Fitting a minibinder to an IS110-like transposase domain

How can a small protein cover exposed hydrophobic side chains while accommodating the polar backbone and charged groups beside them? That is the problem at this site on the Transposase IS110-like N-terminal domain-containing protein from Actinomycetes.

The target sequence is: MRLPLGIDVACRASHRATCTDATGEIHFSGRRFTTIPTDLERLWGSLPTTDAVVVIMEPTRNAWVPLAAWFQCHGAKVVLAPPEQSADLRDYYSKHAKNDRLDSRVLARLPLLHPERLRELSD

The binder, 68 residues forming two helices joined by a loop, starts as: SEELEKEAEKSYKEMVKLVRKFYEIFKKNPSALTEKILKLAEESNKKASKLNRKYWRLEEKLEELERQ

Backbone model:
Amino acid sequence: MRLPLGIDVACRASHRATCTDATGEIHFSGRRFTTIPTDLERLWGSLPTTDAVVVIMEPTRNAWVPLAAWFQCHGAKVVLAPPEQSADLRDYYSKHAKNDRLDSRVLARLPLLHPERLRELSD
Amino acid sequence: SEELEKEAEKSYKEMVKLVRKFYEIFKKNPSALTEKILKLAEESNKKASKLNRKYWRLEEKLEELERQ
């Protein structure tokens, strides 16, 4: 059973994380964390399980590469959200991305709604 | 086209290499994610984001060609 973790990566502010179950039901929503080890360990330790975590993020802003690597190092599958110019996802993104930024809830539900458009970063 | 498939895969693999560099750092020391490392990662973030956009553009083009 996969555990989606949607991460809204920020530039200078705290990031936001939303964790759902496999059906899209919220475990927590919009939880703040920064790119420092203690925050990441706290977030990771708060997950209901860690053996099937799927992290979903946009490949944007200053920290997504080291965040992706950190989660992979802990055993998570990391998938990147397709860009808004993807024809299949334009309607979904436009309904939810009014401020040119997808929130963590939208990202967490992407594997349920559009699994065919995701590509895992291999490690 | 075979050319487009190769170009898309190249962009994806280059992006993976950029992430892999930091994976190897964190595998050795998970606490190494410091402000210094984030500063070092700025160019990698920019390059990886560009490679990701190129990858998805090529994938969309391949999808269009396959439907003709």

Every structure and binding outcome here comes from computational prediction rather than measurement. Each candidate mutates the parent sequence, meaning the best binder so far, and is compared with it.

Would R20A+Y23R mature affinity? In the binder's first helix, R20 only grazes target D123, while Y23 rests against target Q72 and C73. No, predicted affinity erodes. R23 keeps those neighbours, reaches target A69, and hydrogen-bonds to Q72 and the D123 backbone, but binder V19 and L33 each lose a contact. The new polar bonds may not repay the lost packing, though either mutation could be responsible.

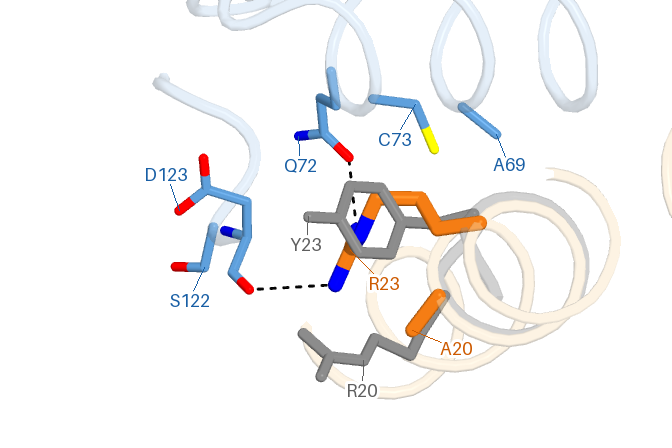
R20A+Y23R near target A69, Q72, C73 and D123, with old side chains gray, new ones orange and target residues blue. Dashes in these pictures mark polar contacts in a single prediction; a bond that most other predictions lack is treated as absent in the text.

Does R20H+W56N favour or disfavour binding? R20 lies at the interface's edge, and W56, in the second helix, covers target P82, P83 and R119. It is predicted to do neither. H20 stays peripheral, and N56 touches only target P83, suggesting that the large ring is dispensable in this parent.

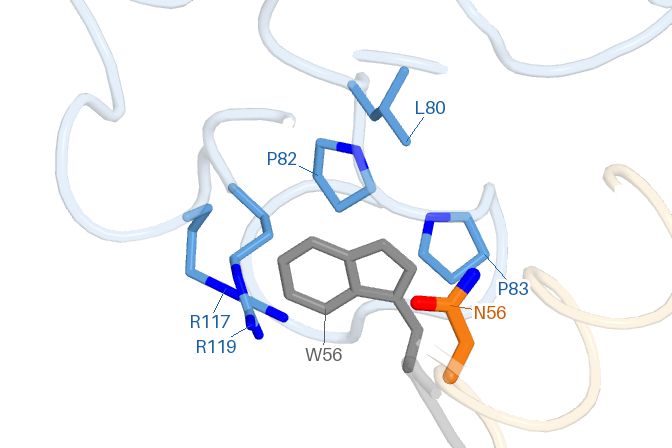
W56N beside target P82, P83 and R119.

Does M15I+N45M improve binding? First-helix M15 meets target W64 and L80, while second-helix N45 hydrogen-bonds to the target backbone at N62, W64 and V65. No, predicted binding is far worse. I15 loses L80, M45 lies against target N62 and P66 without hydrogen bonds, and binder S49 loses its bonds too. Methionine may be too bulky here, but the isoleucine could also be costly.

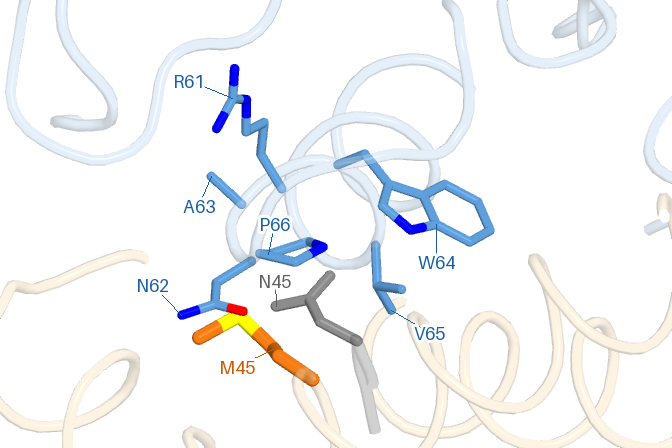
N45M beside target N62, W64, V65 and P66.

What would you anticipate from L33M+S49T? Loop residue L33 touches target T35, P37 and W70, and second-helix S49 hydrogen-bonds to target W64 and the P59 backbone. The prediction is an improvement, and both mutations enter the parent sequence. M33 trades P37 for target L40 and P66, T49 keeps the W64 bond, and the backbone of binder P30 bonds to W70. Flexible methionine may fill this hydrophobic patch better, although its contribution is not isolated.

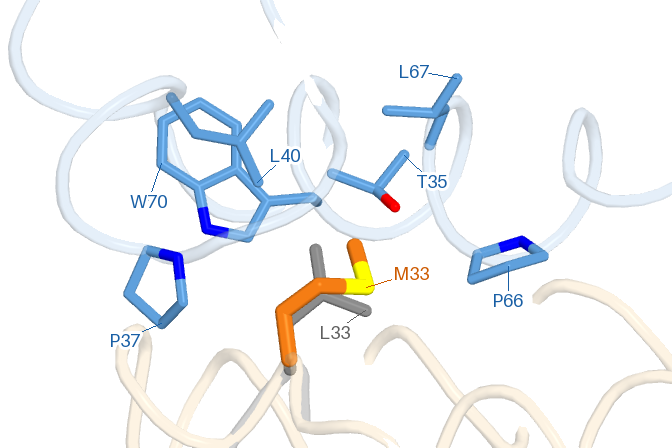
L33M among target T35, P37, L40, P66 and W70.

What does N52F do to the strength of the complex? In the second helix, N52 touches only target P59. It strengthens the modelled complex and joins the parent sequence. F52 reaches target P59, L80, P83 and R119, probably covering nonpolar surface that the small amide leaves exposed.

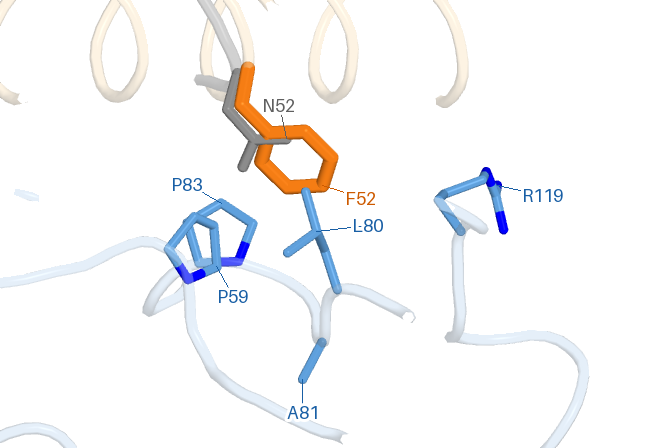
N52F among target P59, L80, P83 and R119.

Would N45D count as affinity maturation? N45 now hydrogen-bonds to the target backbone at R61, W64 and V65. No, predicted affinity stays flat. D45 bonds to the backbone at A63, W64 and V65, so a side chain of similar size seems to fit despite its charge.

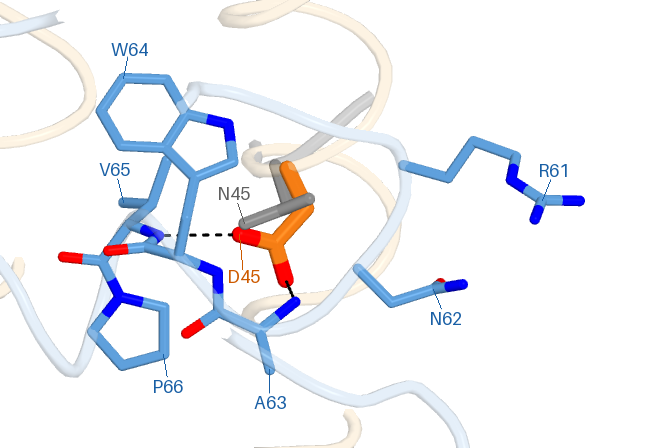
N45D beside target R61, A63, W64 and V65.

Is binding favoured or disfavoured by Y23F, which removes the hydroxyl from the ring lying against target Q72 and C73? Neither, according to the prediction. F23 keeps both contacts, so the hydroxyl appears to add little.

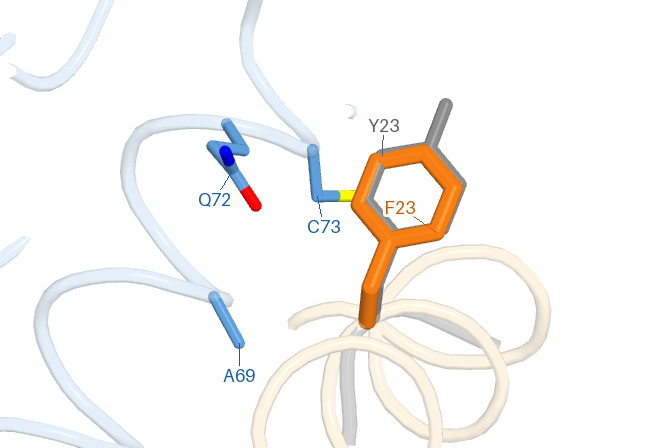
Y23F beside target A69, Q72 and C73.

Does V19L+M33H improve binding? First-helix V19 nestles among target W64, V65, A69 and L121, and M33 among target T35, P37, L40, P66 and W70. No, computed binding becomes much worse. L19 loses A69, H33 merely brushes P37, and binder P30 loses its bond to W70. Polar histidine probably suits that patch poorly, though the larger leucine may contribute.

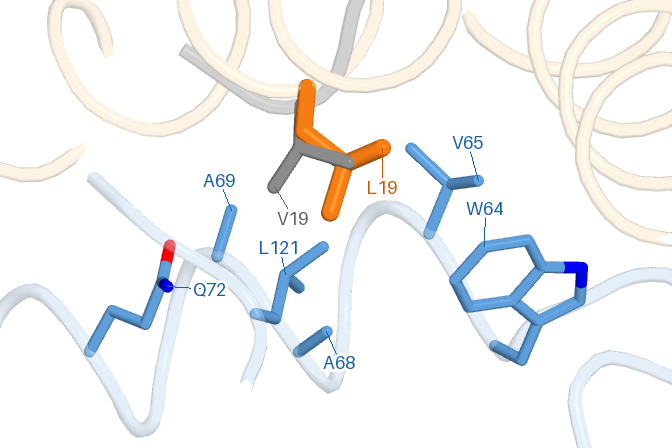
V19L among target W64, V65, A69 and L121.

What would you expect from V16H, at a first-helix position touching target S122? Essentially no change is predicted. H16 adds a hydrogen bond to the S122 backbone, while binder M15 exchanges target L80 for L121. The new bond may do little more than replace one with water.

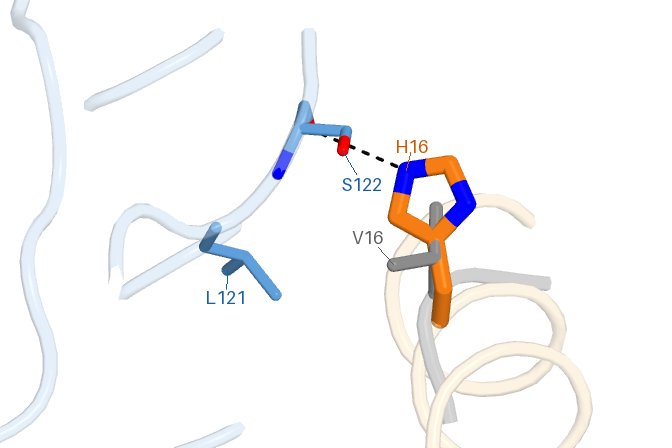
V16H beside target L121 and S122.

How does V19D affect the strength of the complex, given that V19 contacts target W64, V65, A69 and L121? It greatly weakens the predicted complex. No reliable binding arrangement emerges, so new contacts cannot be described. The likely cause is the cost of stripping water from a charge and burying it among hydrophobic groups.

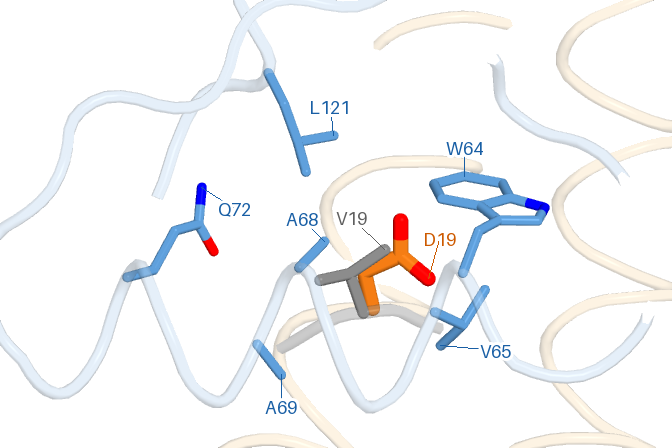
V19D, overlaid on the parent's pose, among target W64, V65, A69 and L121.

Would Y12F+E60K mature affinity? First-helix Y12 hydrogen-bonds to the target backbone at E120 and S122, while second-helix E60 has no lasting contact. No, computed affinity stays level. F12 loses those bonds and leans on target R119, and K60 sits near the like charge of target R117. Binder E9 replaces binder E63 in a salt bridge with R119, so rearrangement may offset the losses.

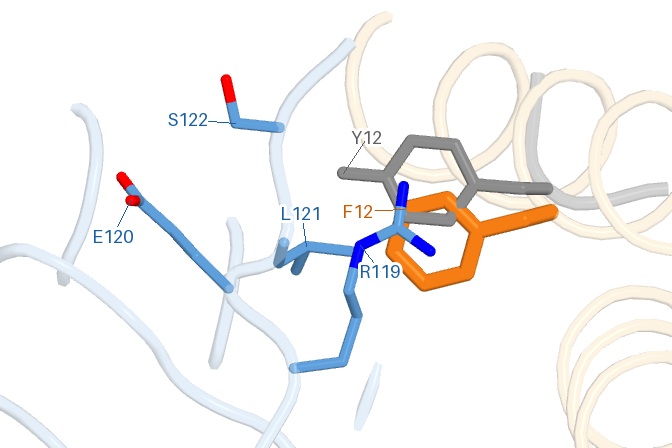
Y12F beside target R119, E120 and S122.

Does Y55H, which changes a second-helix ring resting on target R119, favour or disfavour binding? In the model it does neither. H55 hydrogen-bonds to R119, apparently a fair exchange for the packing.

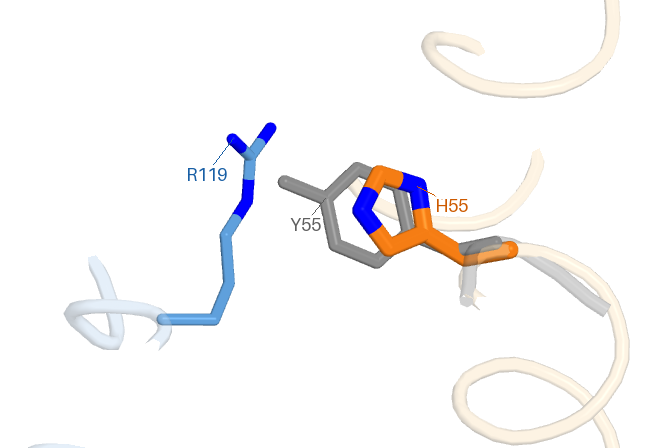
Y55H beside target R119.

Is binding improved by F22G+T49Y? First-helix F22 covers target V65, and T49 hydrogen-bonds to target W64. No, predicted binding falls sharply. G22 hardly reaches V65, while Y49 gives up the W64 bond and lies along target P59, T60 and R61. Glycine removes packing and may destabilise the helix, and tyrosine may crowd its site; these effects cannot be separated.

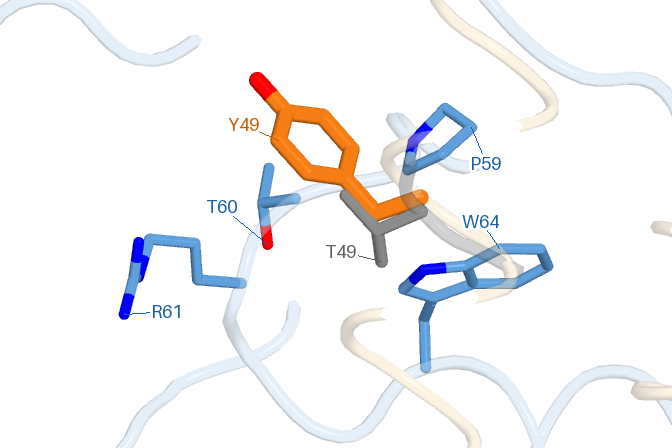
T49Y beside target P59, T60, R61 and W64.

What outcome would you anticipate for F26Y+F52H? First-helix F26 contacts target P66, A69, W70 and C73, and F52 contacts target P59, L80, P83 and R119. A steep decline is predicted. Y26 keeps its neighbours, H52 trades R119 for target P82 and bonds to the A81 backbone, and binder P30 loses its W70 bond. These contacts hardly explain so large a drop, but burying a more polar ring at either site may be costly.

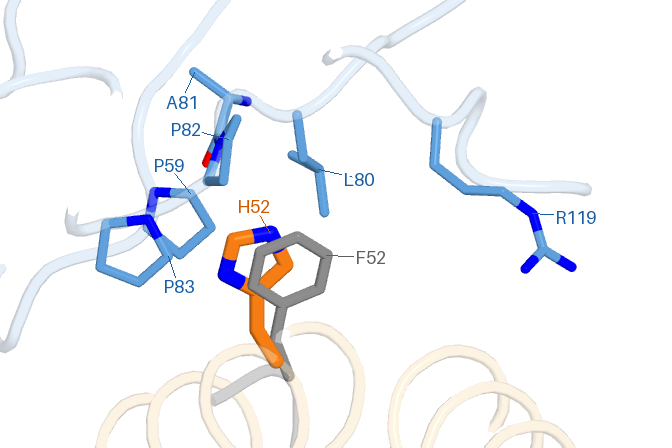
F52H among target P59, L80, A81, P82 and P83.

What happens to the strength of the complex with Y23L, which replaces the ring against target Q72 and C73? Nothing notable is predicted. L23 touches the same pair, suggesting that this packing needs no aromatic ring.

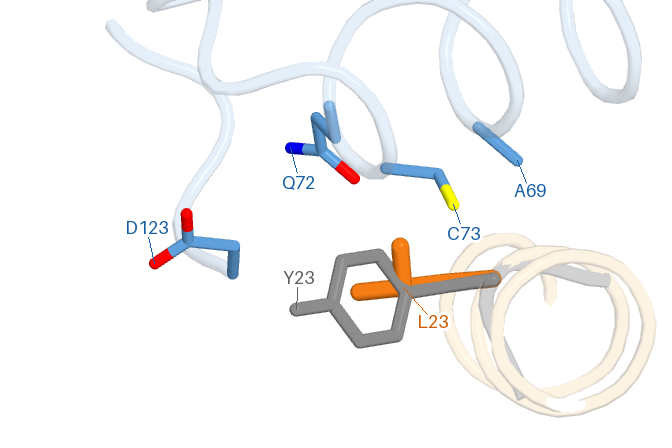
Y23L beside target Q72 and C73.

Would N45G+E60M mature affinity? N45 bonds to the target backbone at R61, W64 and V65, while E60 has no regular partner. No, predicted affinity is about unchanged. G45 only skims that stretch, and M60 grazes target R119. Binder T49 gains a bond to the R61 backbone and binder E59 a salt bridge with R119, so the asparagine's bonds seem either modest in value or replaceable.

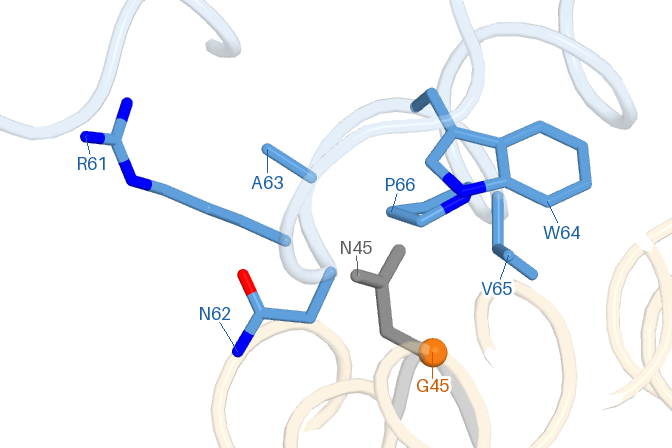
N45G beside target R61, N62, W64 and V65.

The best design overall carries L33M+S49T+N52F. It is predicted to bind far better than the starting design, with a confidently modelled interface.

Its sequence is: SEELEKEAEKSYKEMVKLVRKFYEIFKKNPSAMTEKILKLAEESNKKATKLFRKYWRLEEKLEELERQ

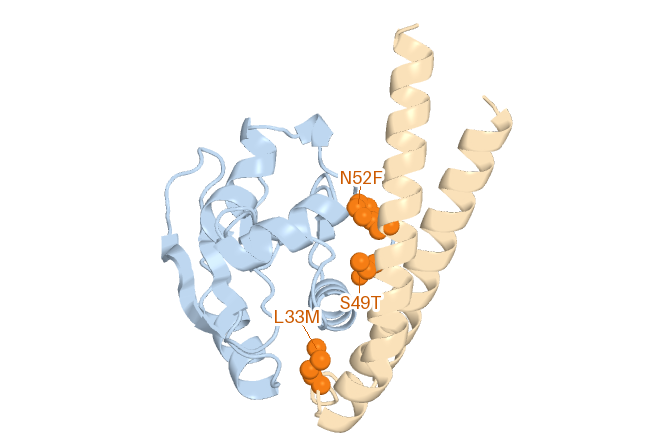
The whole final complex, with the target pale blue, the binder pale orange and the mutated side chains as orange spheres.

What, then, does this target want? The predictions favour hydrophobic coverage of the target helix spanning W64 to C73 and the patches beside it. In the binder, that means a compact nonpolar residue at 19 and phenylalanine at 52, both supported by single mutations. Paired mutations point, less certainly, to keeping methionine at 15 and 33, phenylalanine at 22 and 26, and a small hydroxyl side chain at 49 to bond with target W64.

Binder positions 12, 16, 55, 56 and 60 appear more forgiving, 23 accepts tyrosine, phenylalanine or leucine, and 45 accepts asparagine, aspartate or glycine. The predictions argue most directly against aspartate at 19, and more tentatively against bulk at 45 or 49, glycine at 22, arginine at 23 and added polarity at 26, 33 or 52. Across these candidates, they favour well-fitted nonpolar packing over extra hydrogen bonds.